Engineer: The target is an acyl carrier protein from Ruminococcus gnavus: MRYRNMEIENEIRKIVCSHVDVVLDPDKIQNNGTFDLLGINSINFIRIIIELEEKYSCEFDIDMLSFDAYPNFGEFVKYVKSIVPEN

The starting nanobody is: EVQLQASGGGLVQAGGSLRLSCAASGSIFYISAMAWYRQSPGKERELVAKSTEQRITYADSVKGRFTISNDAAKNTVDLQMNSLKPEDTAVYYCNAEVIMEIGGQLYRSDVWGQGTQVTVSS

The two are predicted to dock like this:
């Protein structure tokens, strides 16, 4: 359980970094960091969501499709973990 | 509202080629997937090809003969069908999974085009 959660967080970090225009080290994203500091906009955020949904066979709630729904990166990770299917 | 318009069908002899095109229009924020399905009389609609940013998937029966691609013009998807066989005869439908923005809110929509007939004669 704990190792699986770390794997999901690491994958989220990689996917986020792959969709931003700014070169980032995935390990340097702070949990209390806001998405605007990462160069996130509405388009690249949707692309991140769609890739996560495809990877984990899950679907975000409609209210959770905007980066404005997440106070920071840590809350985004928490939400994604909550919708990823067990096993 | 989003609409899909498919075109390019027709009658062709076995071994021939056709190119189908599908154009999406309307209040589109993002297209997450575009796909081609087909349905023969008395059978269920089946996936032929699907394209997402991450991958392309083909039905086993069309691999190596059909190619799905996005055109340089935005919001279109094409299906190049080569080495056509009589069993490829069907009504072909394009499908898109889209995100719409209405009044500042995002919505998912699963949109279907009108079918286009493909007939392959022996």
């Amino acid at each position: 359980m704990r190792y699986r959660n770390m794997e999901i967080e690491n994958e989220i970090r990689k996917i986020v970094c792959s969709h931003v225009d700014v070169v980032l080290d995935p390990d340097k994203i702070q949990n209390n960091g806001t998405f605007d500091l990462l160069g996130i906009n509405s388009i690249n955020f949707i692309r991140i969501i769609i890739e996560l949904e495809e990877k984990y066979s899950c679907e975000f709630d409609i209210d959770m499709l905007s980066f404005d729904a997440y106070p920071n990166f840590g809350e985004f990770v928490k939400y994604v973990k909550s919708i990823v299917p067990e096993n | 509202e989003v609409q899909l318009q498919a075109s390019g069908g027709g009658l062709v002899q076995a071994g021939g080629s056709l190119r189908l095109s599908c154009a999406a229009s309307g209040s589109i924020f993002y297209i997450s997937a575009m796909a081609w399905y087909r349905q023969s009389p008395g059978k269920e609609r089946e996936l032929v090809a699907k394209s997402t940013e991450q991958r392309i998937t083909y039905a086993d029966s069309v691999k190596g003969r059909f190619t799905i691609s996005n055109d340089a013009a935005k919001n279109t998807v094409d299906l190049q069908m080569n080495s056509l066989k009589p069993e490829d005869t069907a009504v072909y439908y394009c499908n898109a999974e889209v995100i719409m923005e209405i009044g500042g809110q995002l919505y998912r929509s699963d949109v279907w085009g009108q079918g286009t007939q493909v007939t392959v004669s022996s």

How does it sit?

Analyst: All structures and binding outcomes here are computed, not measured. Numbering is sequential along each chain, not by antibody convention. CDR1 covers a helical target patch including I43, I46 and I50. CDR2 meets the target's charged R47, E51 and E54, while CDR3 reaches target E53 and the loop residues E59, F60 and L65.

Engineer: Is the E53->Q variant, in CDR2, going to bind worse?

Analyst: No, it is predicted to bind better and becomes the incumbent. The glutamate forms a salt bridge with target R47. Glutamine instead hydrogen-bonds to that residue's backbone and packs against it and target I50. A neutral amide may be more comfortable near the target's acidic residues.

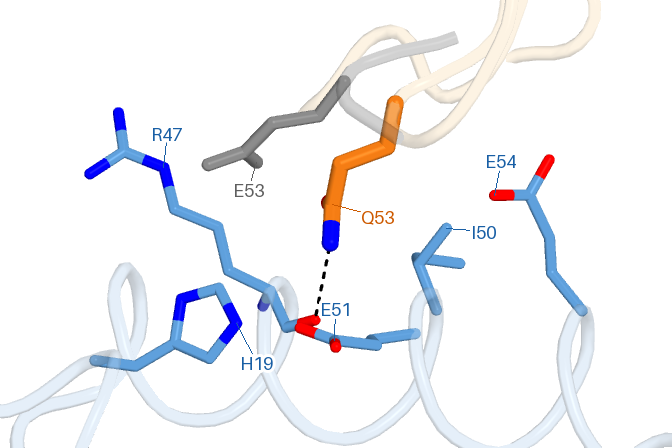
E53->Q near target R47, I50, E51 and E54, with the old side chain gray, the new orange and target residues blue. Only one of the repeated predictions is pictured each time, with dashes for its possible hydrogen bonds; the description keeps to bonds found in a majority of the models.

Engineer: What happens if we go with S32->N in CDR1?

Analyst: Predicted binding weakens. Both residues lie against target I50, so contacts don't explain it; asparagine may be too bulky.

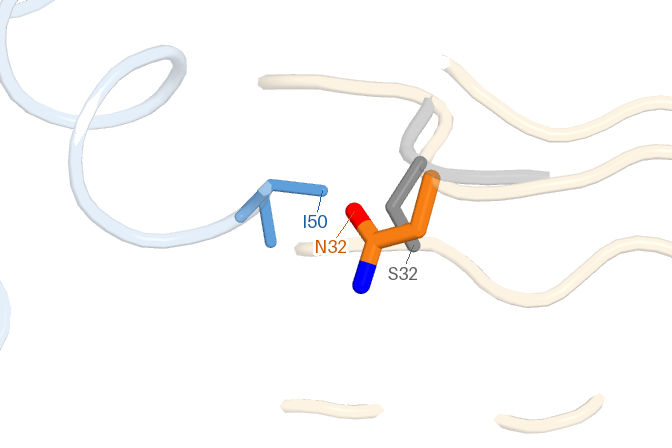
S32->N beside target I50.

Engineer: What does T52->I in CDR2 do to the complex?

Analyst: It weakens it greatly in the model. Isoleucine touches target E54 but lacks threonine's hydroxyl, and the hydrogen bond disappears. Binder Q54 also loses its packing on target E51 and E54, so that bond may position the loop.

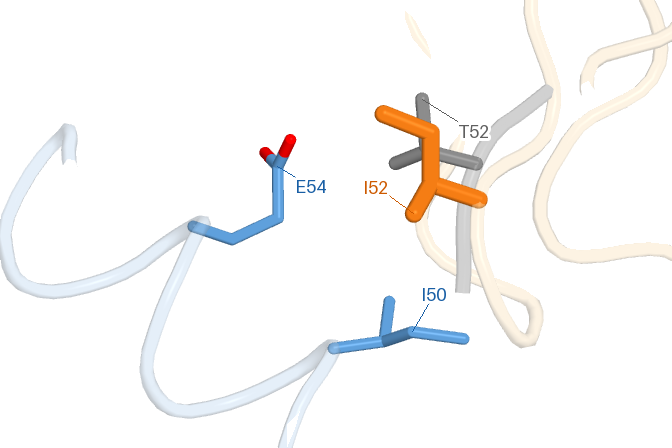
T52->I with target I50 and E54.

Engineer: Which way does binding move with Y107->F in CDR3?

Analyst: Neither way appreciably, as predicted, so the tyrosine stays. Both rings only graze target I62, suggesting the hydroxyl contributes little.

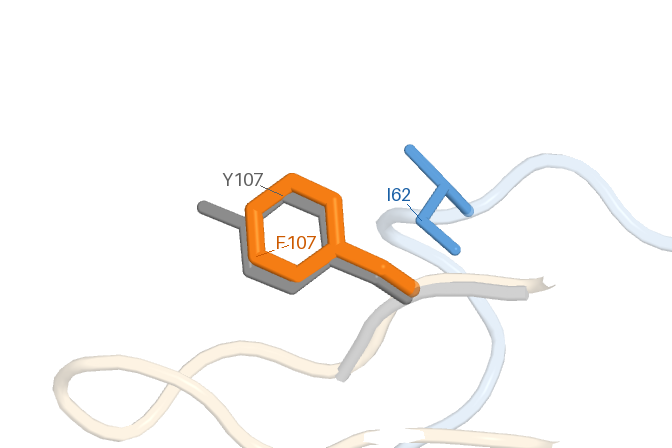
Y107->F near target I62.

Engineer: Will L106->F, next door, bind worse?

Analyst: No, better by prediction, and it joins Q53 in the incumbent. Leucine rests on target L65; phenylalanine reaches S66 too, and binder Y30 gains contact with target I43. The broader ring probably covers this surface more fully.

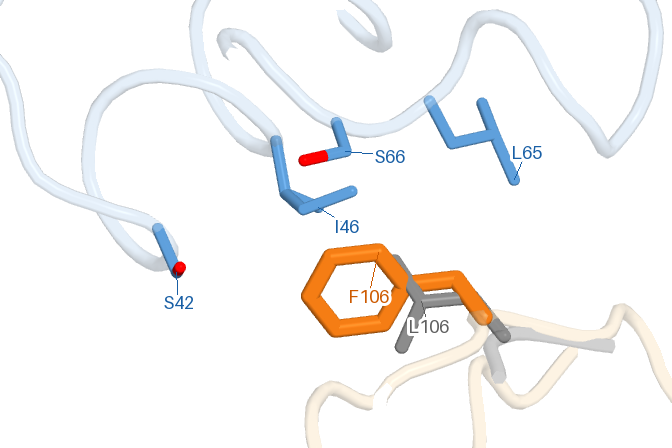
L106->F with target S42, I46, L65 and S66.

Engineer: What happens with R108->D in CDR3?

Analyst: Predicted binding gets much weaker. Arginine forms salt bridges with target E53 and E59, hydrogen-bonds to the F60 backbone and packs on L65. The variant has no reliable pose, plausibly because those bonds go and acid now faces acid.

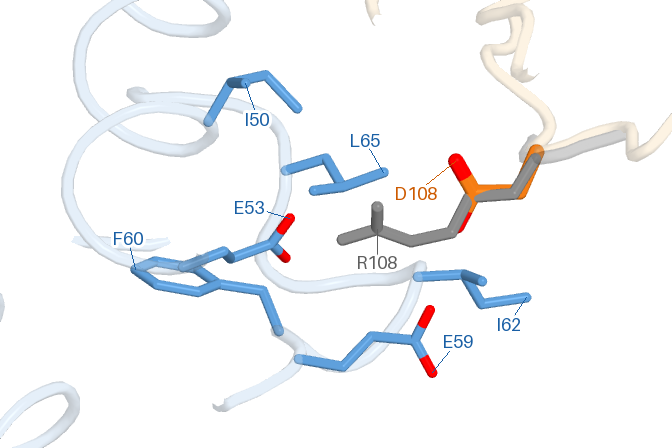
R108->D laid onto the earlier pose, with target E53, E59, F60 and L65.

Engineer: What does Y30->D in CDR1 do?

Analyst: It sharply weakens the modelled complex. Tyrosine spans target I43, I46 and R47. Aspartate gains a salt bridge to R47 but leaves both isoleucines, and binder Q53 loses its backbone hydrogen bond. An ion pair seems a poor trade for that coverage.

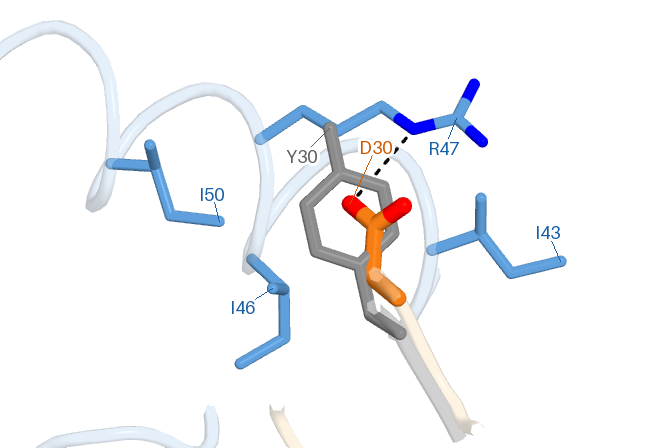
Y30->D with target I43, I46, R47 and I50.

Engineer: And the direction for Y30->N?

Analyst: Downward in the prediction, though less steeply. Of tyrosine's three target partners, asparagine keeps only I46. Even uncharged, a small polar group appears ill-suited to this greasy patch.

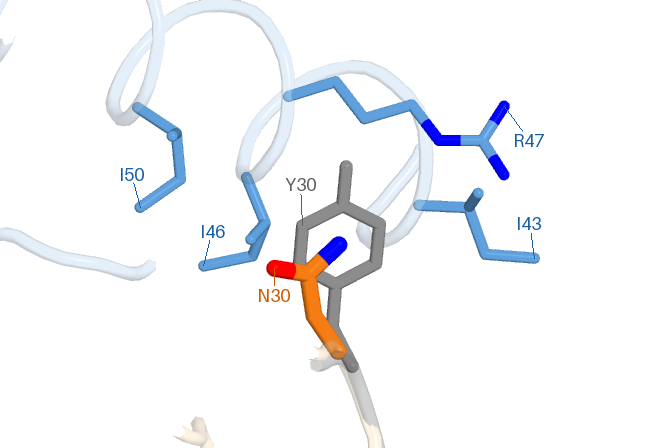
Y30->N with target I43, I46, R47 and I50.

Engineer: Is R55->K in CDR2 going to bind worse?

Analyst: No, about equally in the model, and the incumbent stands. Arginine's salt bridge to target E54 gives way to a glancing lysine contact, so that bridge seems dispensable.

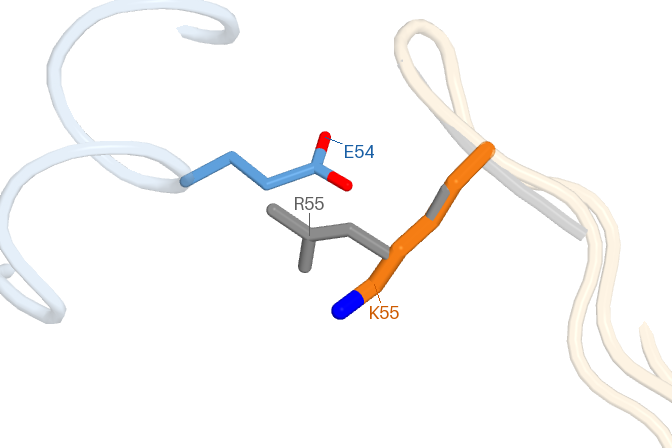
R55->K near target E54.

Engineer: What happens if we take F29->S in CDR1?

Analyst: Predicted binding falls steeply. Phenylalanine covers target S42, I43 and I46, whereas serine just brushes I43. Binder I99 and F106 gain contacts with target I50 and I46 respectively, apparently too little to replace the ring.

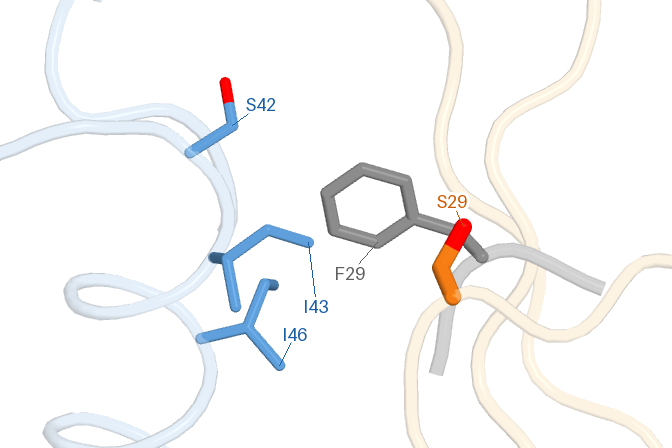
F29->S with target S42, I43 and I46.

Engineer: What does Y30->I do to the strength of the complex?

Analyst: It lowers it, by prediction. Isoleucine touches the same target residues as tyrosine, I43, I46 and R47, though binder R108 slips off target L65. Hydrophobicity alone seems insufficient; all three replacements here suggest the broad ring matters.

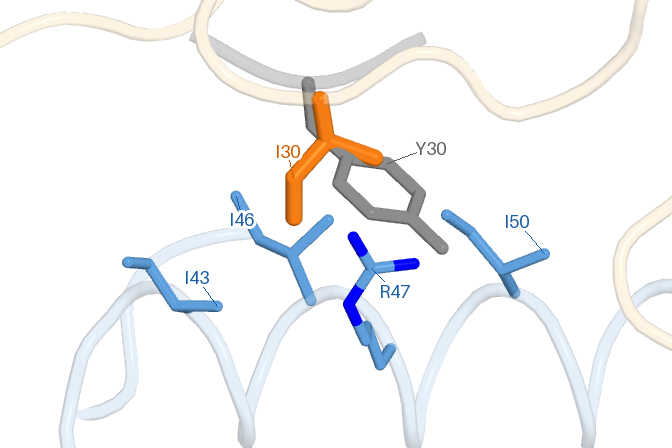
Y30->I with target I43, I46, R47 and I50.

Engineer: Which direction for Q54->P in CDR2?

Analyst: Far downward, the model says. Glutamine packs on target E51 and E54, and its backbone hydrogen-bonds to E54. No trustworthy pose emerges with proline, which lacks a backbone NH and may distort the loop.

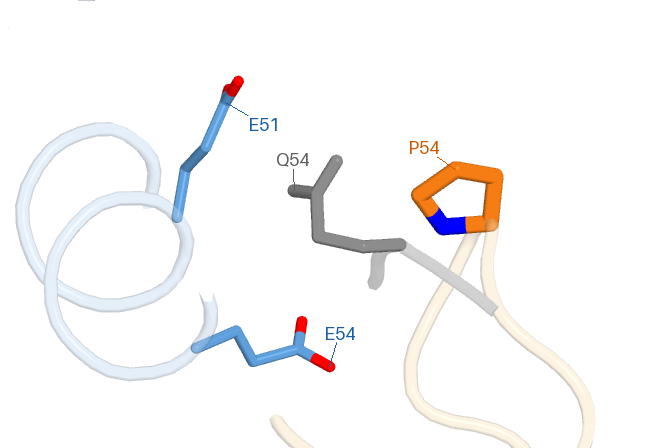
Q54->P laid onto the earlier pose, with target E51 and E54.

Engineer: With F106 now present, will T52->I bind worse?

Analyst: Yes, much worse again by prediction. Target E54 loses hydrogen bonds from both binder T52 and the binder's Q54 backbone. A new one between binder Q105 and target D63 evidently doesn't compensate.

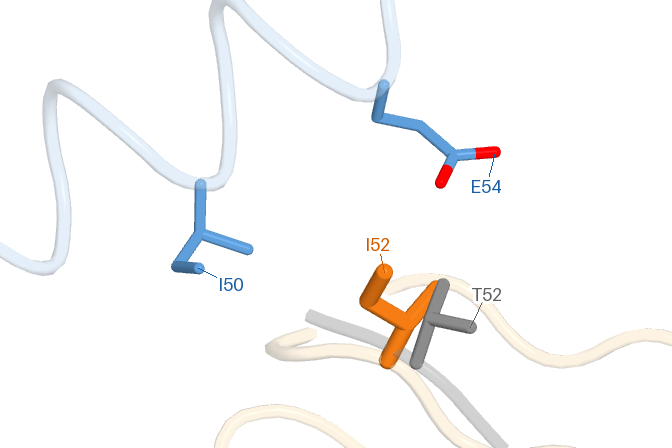
T52->I with target I50 and E54.

Engineer: What happens with R108->V?

Analyst: Expected binding drops heavily, with no dependable pose. Valine cannot make arginine's bonds to target E53, E59 and F60. It is neutral, so repulsion is probably not the whole story for aspartate.

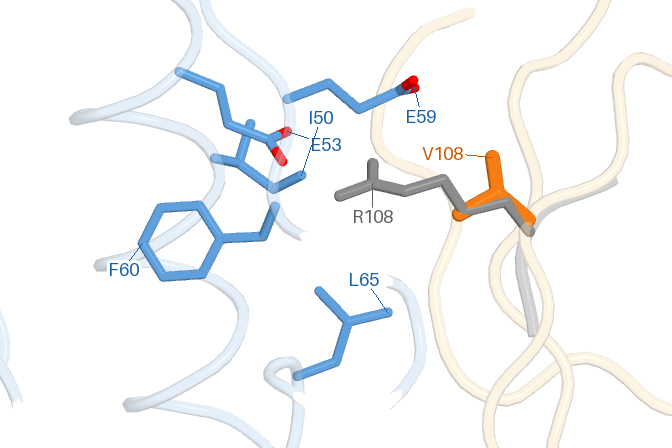
R108->V laid onto the earlier pose, with target E53, E59, F60 and L65.

Engineer: What does S32->I do to the complex?

Analyst: It weakens it in the model. Isoleucine meets target I50 as serine does, but binder R108 loses its hold on target F60 and L65. With polar and nonpolar replacements both losing, size is the likely problem.

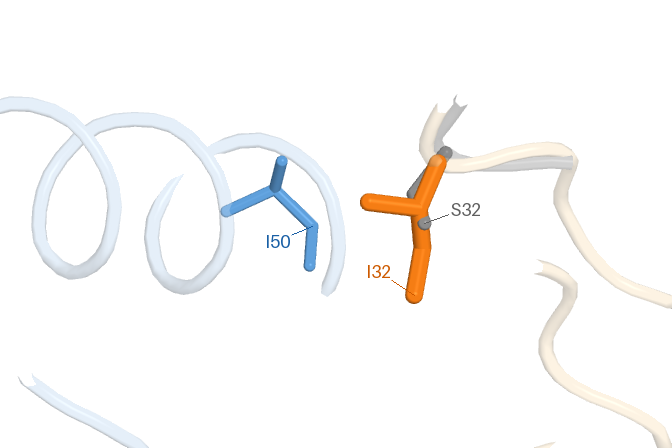
S32->I beside target I50.

Engineer: Which way does R108->G move binding?

Analyst: Strongly downward, as computed, and the pose is again uncertain. Glycine leaves no side chain to reach target E53, E59 or F60, which points to the missing arginine rather than a clash.

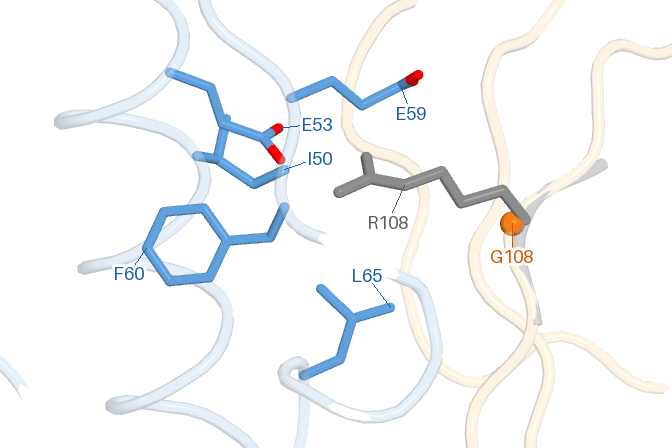
R108->G laid onto the earlier pose, with target E53, E59, F60 and L65.

Engineer: Is Q54->G going to bind worse?

Analyst: Yes, far worse by prediction. Glutamine's contacts with target E51 and E54 vanish, and glycine makes no lasting ones. Glycine does have a backbone NH, so both replacements here suggest the side chain or loop shape matters.

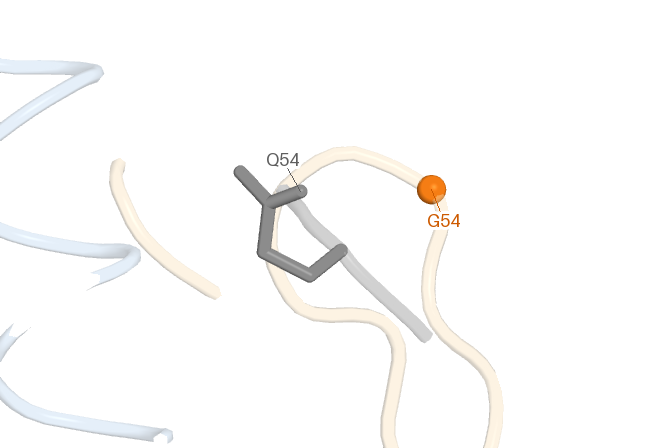
Q54->G with the old binder laid onto the new pose, and no target residue close enough to draw.

Engineer: Which design comes out best overall?

Analyst: The one carrying E53->Q and L106->F. It is predicted to bind better than the start, with moderate confidence in its interface: EVQLQASGGGLVQAGGSLRLSCAASGSIFYISAMAWYRQSPGKERELVAKSTQQRITYADSVKGRFTISNDAAKNTVDLQMNSLKPEDTAVYYCNAEVIMEIGGQFYRSDVWGQGTQVTVSS

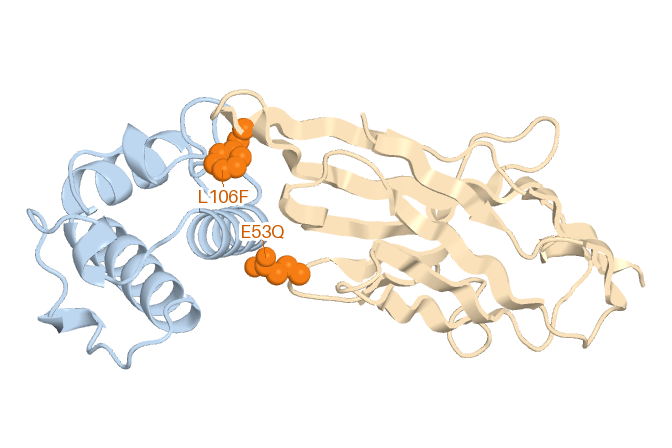
The final complex, with the target pale blue, the binder pale orange and the changed side chains as orange spheres.

Engineer: What does this target want from a binder?

Analyst: The predictions favor aromatic rings at binder positions 29 and 30, over the target's I43 and I46, and at 106, against its L65 and S66. They favor a small residue at 32, facing target I50, and neutral glutamine over glutamate at 53. Binder T52 and Q54 supply hydrogen bonds and packing around target E54, while R108 provides a long, positive side chain for target E53, E59 and the F60 backbone. Binder positions 55 and 107 tolerate conservative replacements. The predictions argue against shrinking the CDR1 rings, enlarging 32, removing the hydroxyl at 52, putting proline or glycine at 54, or giving up the arginine at 108.